# Mutating a minibinder against a Hexamita B9 domain protein

The surface this binder covered was mostly a spread of β-strands and neighbouring loops, with polar and charged side chains scattered among a few nonpolar ones. It belonged to a B9 protein family domain-containing protein from *Hexamita inflata*, and the sequence here may be just one domain of it. All the structures, and every gain or loss in binding, were computed rather than measured.

Target: MNLYLTGQLHSVHNINIDNIKIKQQLKLPEGWVLKSGTEQVESQYCQTQDSNEGYILQIPYEYELETGTIKEWPTFTIQLYQKAKKEDILLAQCSYFIPYGDGKSVSKQHLNNDKGYSYGFVNVDNWVFKNNFDQLVEYVKRSDSKQIQKQEDKKEASESK

Starting binder, 80 residues: MSENSIEYIRVYPTEDLDGRPFISILLIEKDPSGKLRLLMGATLRGDELTYYPNPEVPPRPNARERLDRAARELARELAR

Here is the predicted structure of the unmutated complex.
Amino acid sequence: MNLYLTGQLHSVHNINIDNIKIKQQLKLPEGWVLKSGTEQVESQYCQTQDSNEGYILQIPYEYELETGTIKEWPTFTIQLYQKAKKEDILLAQCSYFIPYGDGKSVSKQHLNNDKGYSYGFVNVDNWVFKNNFDQLVEYVKRSDSKQIQKQEDKKEASESK
Amino acid sequence: MSENSIEYIRVYPTEDLDGRPFISILLIEKDPSGKLRLLMGATLRGDELTYYPNPEVPPRPNARERLDRAARELARELAR
């Protein structure tokens, strides 16, 4: 199966500080291959908040992924940083699964600080298209049926205990 | 360097915090390695186009014109 994803981190909201940056990382489970795209993307530093629209980022990303399995699904991790002299300070983060369904997805991704409290959210746009998804699902079903048959055969053989 | 990089427009119909639709428009640079950089963003709400330049990139002299043209083309498609 091939999975094509385009998206953006559109804006960040409910933040009381200036001079922030947003980063996003794609995390791939075993069996998933990154064919195209950069695993990490980051915004510019945002110094001024638009009073009605939050911090406008519009940070684009695009991915082409390939997998032979659907037992685990990729995630995005979103991290909010504040600019500092030597290295930026991580303020809050979240992780979420990339959208499973095809088409457009608009979501609010709520960030949590290191104390576990909600600290802002990011408006995210994703568009997913999967090729050969139904074929992969059928292949996995057939493989699971063979595993069930092997267990039934072993159960028959274990009667001597 | 620009000869090996491509620039293109991406359009996202999306929603604000109240669920009201608007259109997010991005002018994107893609380098030969596939790395993306926002040159300039815009939002279209009705007929109002607002620009959000990326201060960390050199200005492109035609960026606003390209975004404005894309917004006008989209408005024609929606009016069909």
């Amino acid at each position: 199966m091939n999975l094509y994803l385009t998206g953006q981190l559109h804006s960040v909201h409910n933040i009381n500080i200036d001079n922030i940056k947003i980063k996003q990382q794609l995390k791939l489970p075993e069996g998933w291959v990154l064919k195209s795209g950069t695993e990490q993307v980051e915004s510019q530093y945002c110094q001024t908040q638009d009073s009605n629209e939050g911090y406008i980022l519009q940070i684009p990303y695009e991915y082409e992924l390939e997998t032979g399995t659907i037992k685990e699904w990729p995630t995005f991790t979103i991290q909010l940083y504040q600019k500092a002299k030597k290295e930026d300070i991580l303020l809050a983060q979240c992780s979420y699964f990339i959208p499973y369904g095809d088409g457009k997805s608009v979501s609010k991704q709520h960030l949590n600080n290191d104390k576990g409290y909600s600290y802002g959210f990011v408006n995210v746009d994703n568009w997913v298209f999967k090729n050969n998804f139904d074929q992969l699902v059928e292949y996995v079903k057939r493989s699971d049926s063979k595993q069930i048959q092997k267990q039934e055969d072993k159960k028959e053989a274990s009667e001597s205990k | 360097m620009s000869e090996n990089s491509i620039e293109y427009i991406r359009v996202y119909p999306t929603e604000d915090l109240d669920g009201r639709p608007f259109i997010s428009i991005l002018l994107i640079e893609k380098d030969p390695s596939g790395k993306l950089r926002l040159l300039m963003g815009a939002t279209l709400r009705g007929d109002e186009l607002t620009y959000y330049p990326n201060p960390e990139v050199p200005p492109r002299p035609n960026a606003r014109e390209r975004l404005d043209r894309a917004a006008r083309e989209l408005a024609r498609e929606l009016a069909r």

Each mutant was built from the best design so far, called the template, and compared with it. Mutated residues are always the binder's, and the partners they touch are the target's.

## Lysine in place of Arg10, alanine in place of Pro13

Arg10, on the binder's first strand, lay against Thr6, hydrogen-bonded to the Tyr61 backbone and formed a salt bridge with Glu62. Pro13 only grazed Lys104.

Binding dropped sharply, per the model, and no reliable pose emerged. Lysine keeps the charge but lacks arginine's broad hydrogen-bonding head, which may have mattered. Losing proline's stiffness could also have hurt.

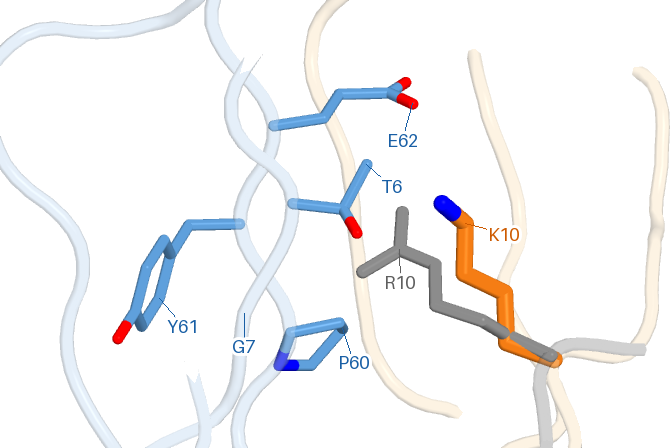
Lysine in place of Arg10, overlaid on the template's pose, with the old side chain gray, the new one orange, and target Thr6, Gly7, Pro60, Tyr61 and Glu62 blue. Dashes in these pictures mark polar contacts in a single prediction; some don't hold up in repeat predictions, and the text doesn't count them.

## Glutamine in place of Leu17, histidine in place of Ser24

Leu17, in a loop, rested on His13 and Phe121, and its backbone bonded to Lys108. Ser24, on the second strand, hydrogen-bonded to Gln8 and Gln58.

For this mutant, predicted binding strength shrank greatly, and the binder could not be placed with confidence. Histidine may have been too bulky for serine's slot, or glutamine a poor match for leucine's patch.

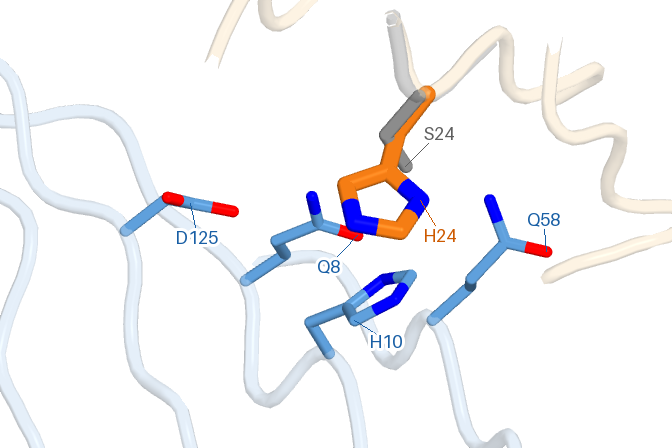
Histidine in place of Ser24, overlaid on the template's pose near target Gln8, His10, Gln58 and Asp125.

## Lysine in place of Arg10, serine in place of Thr14

Arg10 bridged to Glu62, while Thr14, on the same strand, hydrogen-bonded to Asp125.

With these mutations, the target was expected to be held far more weakly, and no dependable pose appeared. Serine keeps threonine's hydroxyl, so suspicion fell on the recurring lysine, though it was never tested alone.

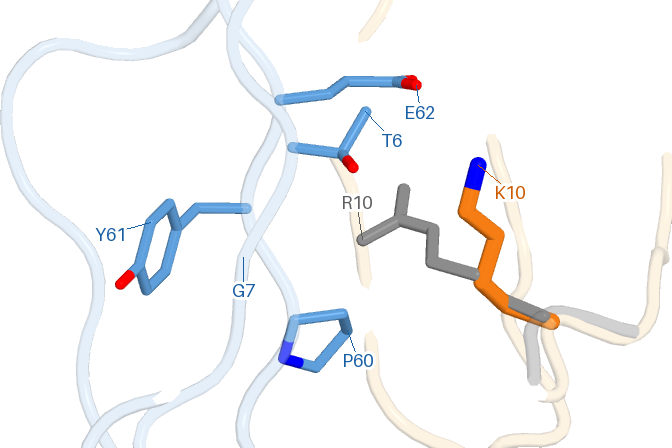
Lysine in place of Arg10, overlaid on the template's pose beside target Thr6, Pro60, Tyr61 and Glu62.

## Tyrosine in place of Lys35, tryptophan in place of Leu36, threonine in place of Ala42

All three sat on the third strand. Lys35 brushed Thr38, Leu36 nestled against Pro60, Tyr61 and Glu62, and Ala42's backbone bonded to Gln58.

Modelled binding dropped. Tyrosine made only glancing contact and threonine kept the backbone bond, but tryptophan retained only Glu62. Binder Tyr8 lost its hydrogen bond to Glu62, and binder Ile25 its backbone bond to Gln58. The large ring perhaps fitted poorly where leucine had been.

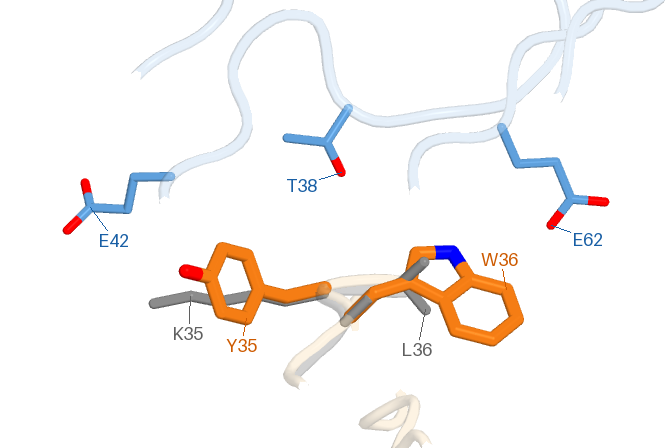
Tryptophan in place of Leu36 and tyrosine in place of Lys35, in the new pose with target Thr38, Glu42 and Glu62.

## Threonine in place of Ser5, lysine in place of Glu15

On the first strand, Ser5 had no lasting contact, and Glu15 skimmed Val106 and Asn123.

Predicted binding strength grew, and this mutant became the template. Thr5 still had no steady partner. Lys15 bonded to Asn123 through its backbone, while binder Leu17 lost its bond to Lys108. Removing a negative charge near the target's Asp125 may have helped, but the contacts gave no clear explanation.

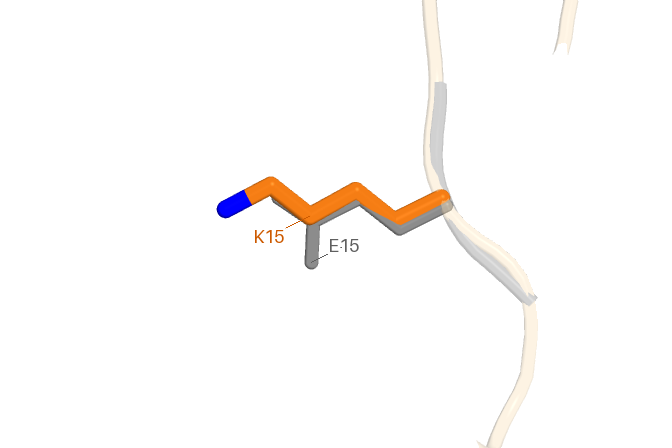
Lysine in place of Glu15, with no target residue near enough to draw.

## Arginine in place of Pro13, isoleucine in place of Leu17, glutamate in place of Leu38

Pro13 grazed Lys104, Leu17 rested on His13 and Phe121, and Leu38, on the third strand, leaned on Gln58.

The model had the target held far more weakly. Arg13 merely brushed Val106, Ile17 kept leucine's partners, and Glu38 moved to Pro60. Binder Asn54 lost touch with Gln44. A charge against nonpolar proline was one plausible cost.

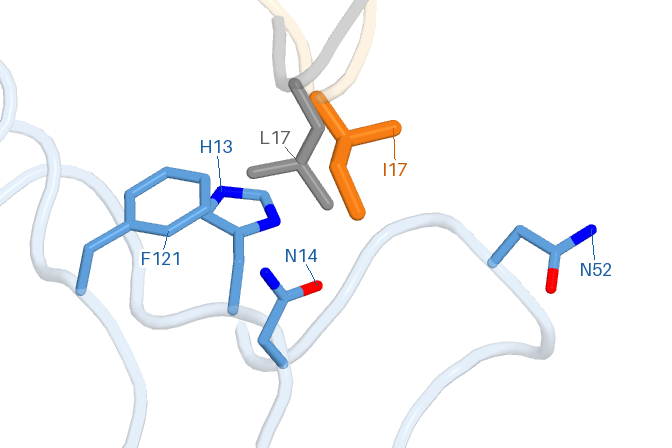
Isoleucine in place of Leu17, in the new pose with target His13, Asn14, Asn52 and Phe121.

## Phenylalanine in place of Leu26, isoleucine in place of Leu36, glutamate in place of Asn54

Leu26, on the second strand, touched Gln8, Gln58 and Pro60. Leu36 covered Pro60 through Glu62, and Asn54, in a loop, met Gln44.

Binding fell steeply, per the model, leaving no trustworthy pose. A rigid ring and a differently branched side chain may have crowded the area around the target's Pro60.

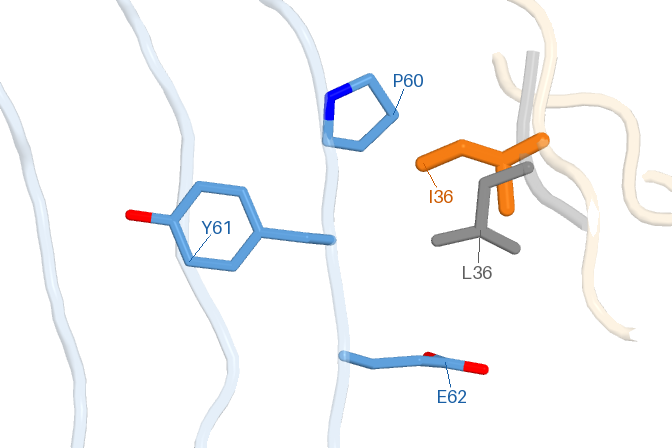
Isoleucine in place of Leu36, overlaid on the template's pose against target Pro60, Tyr61 and Glu62.

## Lysine in place of Leu36, phenylalanine in place of Tyr52

Leu36 lay over Pro60 and its neighbours, and Tyr52, on the fourth strand, rested on Ile56.

For this pair, computed binding strength shrank drastically, and the pose was uncertain. Lysine could in principle pair with Glu62, but leucine's shape probably mattered more. Phenylalanine also removed a polar tip near acidic target residues.

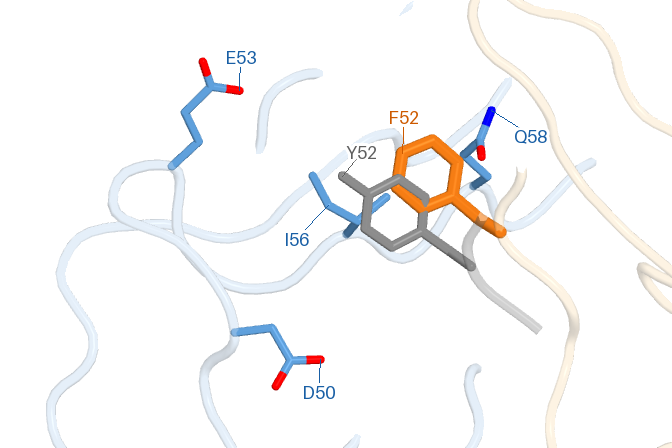
Phenylalanine in place of Tyr52, near target Asp50, Glu53, Ile56 and Gln58.

## Isoleucine in place of Arg10, lysine in place of Pro13

In this template, Arg10 bonded to the backbones of both Gly7 and Tyr61, besides touching Thr6 and pairing with Glu62. Pro13 still grazed Lys104.

The expected hold on the target was much weaker, with no convincing pose. Isoleucine's side chain can make none of those polar bonds, and the new lysine may have been repelled by Lys104.

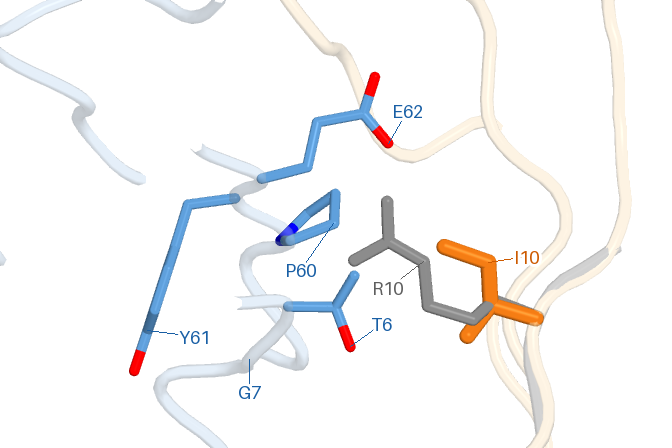
Isoleucine in place of Arg10, overlaid on the template's pose by target Gly7, Tyr61 and Glu62.

## Leucine in place of Arg10, valine in place of Ile25, proline in place of Leu38

Arg10 held its polar network, Ile25 on the second strand lightly touched Gln58, and Leu38 leaned on that same glutamine.

Modelled binding plunged, and the binder found no settled position. Leucine could not replace the salt bridge, and proline, lacking a backbone amide hydrogen, may have disrupted the third strand.

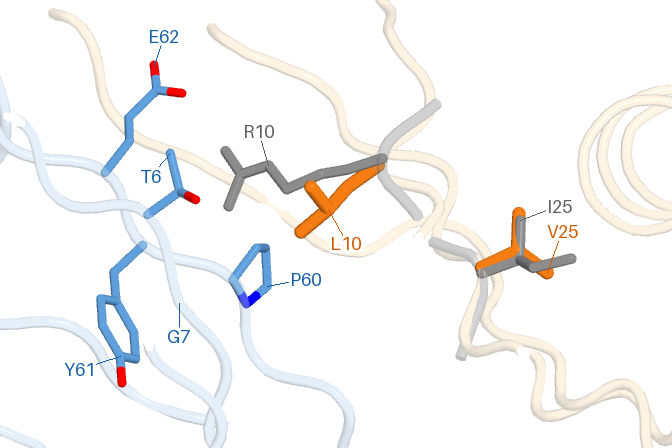
Leucine in place of Arg10 and valine in place of Ile25, overlaid on the template's pose with target Thr6, Pro60, Tyr61 and Glu62.

## Glutamine in place of Leu26, arginine in place of Tyr52

Leu26 sat against Gln8, Gln58 and Pro60, and Tyr52 against Ile56.

Predicted binding strength grew, making this the new template. Gln26 hydrogen-bonded to Gln8 and the Gln58 backbone, while Arg52 kept Ile56 and added a salt bridge to Asp50. Both seemed to satisfy polar groups their predecessors had left unpaired, though the credit could not be divided.

The pose also shifted. Binder Arg10 gained a hydrogen bond to Thr6 and contact with Pro60. Binder Tyr12 left Gln8 and moved its bond from the Gly7 backbone to that of Thr6, and binder Lys30 lost its salt bridge to Glu62.

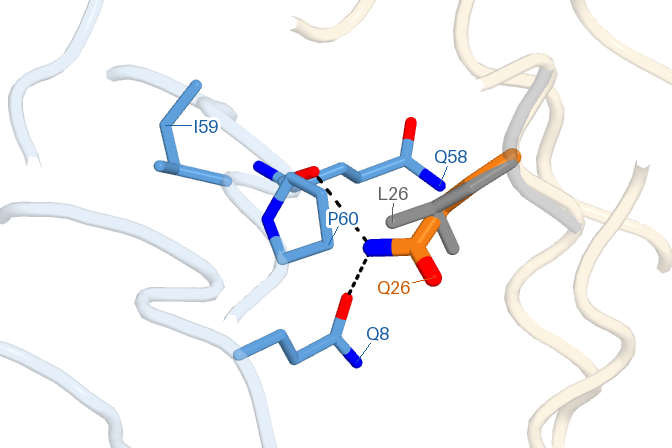
Glutamine in place of Leu26, in the new pose among target Gln8, Gln58, Ile59 and Pro60.

## Asparagine in place of Glu7, methionine in place of Leu17, leucine in place of Arg66

Glu7, on the first strand, skimmed Asp144 through Lys146. Leu17 touched His13, Lys108, Phe121 and Asn123, while Arg66, in the helix, had no steady partner.

The target was predicted to be held more weakly. Asn7 and Leu66 made no lasting contact, Met17 let go of His13 and Phe121, and binder Arg10 lost its hydrogen bond to Thr6. Flexible methionine perhaps covered the aromatic patch less well.

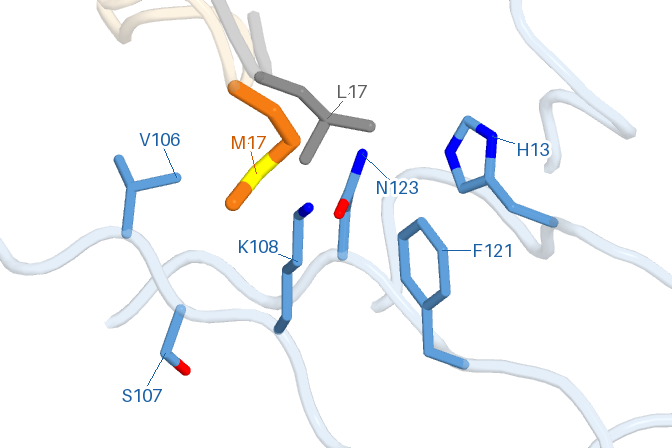
Methionine in place of Leu17, near target His13, Lys108, Phe121 and Asn123.

## Threonine in place of Arg10, asparagine in place of Arg45

Arg10 engaged Thr6, Gly7, Pro60, Tyr61 and Glu62. Arg45, on the third strand, formed a salt bridge with Glu53.

Binding dropped, per the model. Neither replacement kept a steady contact, and the pose moved. Binder Tyr12 traded its Thr6 bond for Gly7 and left Asp125, Leu38 lost Ile59, and Ile25 regained its bond to Gln58. The short, neutral side chains presumably could not reach the target's glutamates.

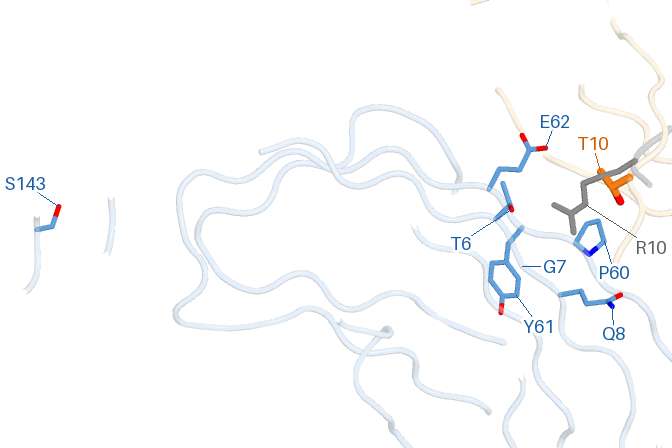
Threonine in place of Arg10, with target Thr6, Gly7, Tyr61 and Glu62 among the residues drawn.

## Glutamate in place of Ile6, valine in place of Ile9, threonine in place of Val11

Along the first strand, Ile6 touched Ser145, Ile9 paired backbone to backbone with Ser143, and Val11 brushed Tyr139.

For this mutant, computed binding strength grew, and it took over as the template. None of the new residues had a steady target contact, so the interface did not explain the gain.

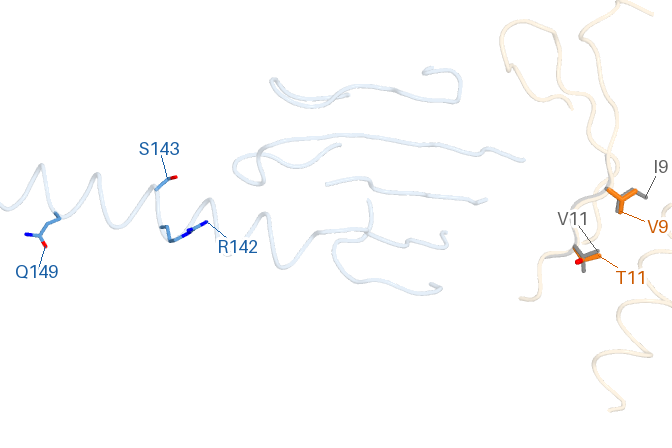
Valine in place of Ile9 and threonine in place of Val11, near target Arg142, Ser143 and Gln149.

## Phenylalanine in place of Tyr8, alanine in place of Leu17, proline in place of Lys35

Tyr8, on the first strand, hydrogen-bonded to Glu62. Leu17 rested on Lys108, Phe121 and Asn123, and Lys35 on Thr38.

The modelled hold on the target was far weaker. Phe8 lay against Arg142 and Ser145 without the Glu62 bond, Ala17 hardly reached its neighbours, and Pro35 kept Thr38. Binder Arg10 lost its bond to Tyr61, although Arg52 gained a salt bridge to Glu53. The missing hydroxyl and thinner packing were both likely costs.

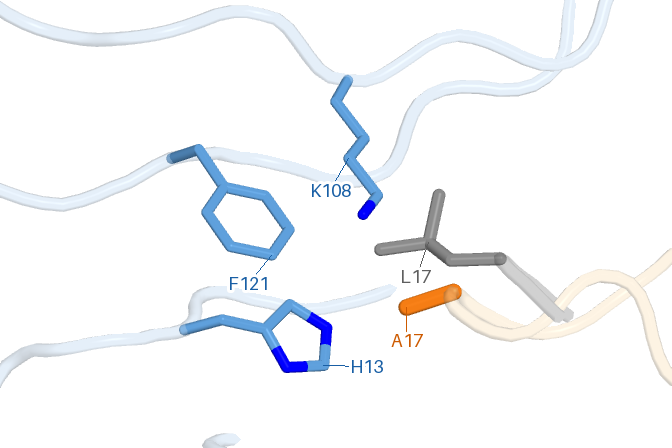
Alanine in place of Leu17, in the new pose with target His13, Lys108 and Phe121.

## Alanine in place of Tyr12, threonine in place of Lys15, isoleucine in place of Leu49

Tyr12, on the first strand, bonded to the Thr6 backbone and touched Thr6, Gly7, Asp125 and Trp127. Lys15 skimmed Val106, and Leu49, on the fourth strand, had no steady partner.

Binding rose, per the model, and the mutations were kept. Ala12 sat against Trp127 and Val140, Thr15 grazed Lys104 and Val106, and Ile49 stayed uninvolved. Binder Arg10 gained packing against Thr6. Removing the ring may have let the surfaces settle closer, though alanine was not tested alone.

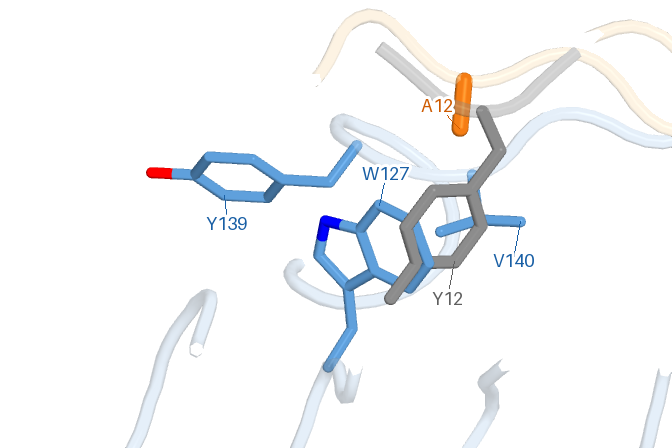
Alanine in place of Tyr12, in the new pose beside target Trp127, Tyr139 and Val140.

## The resulting design

That last mutant was the best overall, with a confidently modelled interface and far stronger predicted binding than the start. It carried Thr5, Glu6, Val9, Thr11, Ala12, Thr15, Gln26, Ile49 and Arg52.

Final binder: MSENTEEYVRTAPTTDLDGRPFISIQLIEKDPSGKLRLLMGATLRGDEITYRPNPEVPPRPNARERLDRAARELARELAR

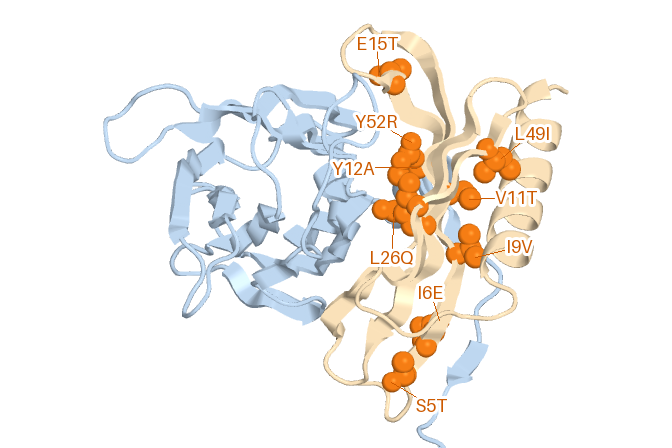
The whole final complex, with the target pale blue, the binder pale orange and side chains that differ from the start as orange spheres.

## What this target wants

The predictions favored a first strand that paired with the target's backbone. In the final model, binder residues 5, 7, 9 and 11 bonded to Ile148, Lys146, Ser143 and Lys141. Binder Glu6 formed a salt bridge with Arg142, while the binder's helix paired Arg66 and Arg69 with Asp144, and Glu77 with Lys141.

Around the target's Pro60 to Glu62, they favored arginine at binder position 10, tyrosine at 8 and leucine at 36. The target's Gln8 and Gln58 suited a small hydrogen-bonding serine at 24 and glutamine at 26, with leucine alongside at 38. Toward the edges, the preferences were leucine at 17 against Phe121, alanine at 12 against Trp127, and arginine at 52 facing Asp50.

Every mutant that replaced binder Pro13, Arg10, Leu17, Leu36 or Leu38 was predicted to bind worse, even with similar side chains. The predictions also argued against bulky rings at 24, 26 and 36, and new prolines in the third strand. Because mutations always came in groups, each of these preferences remains an inference.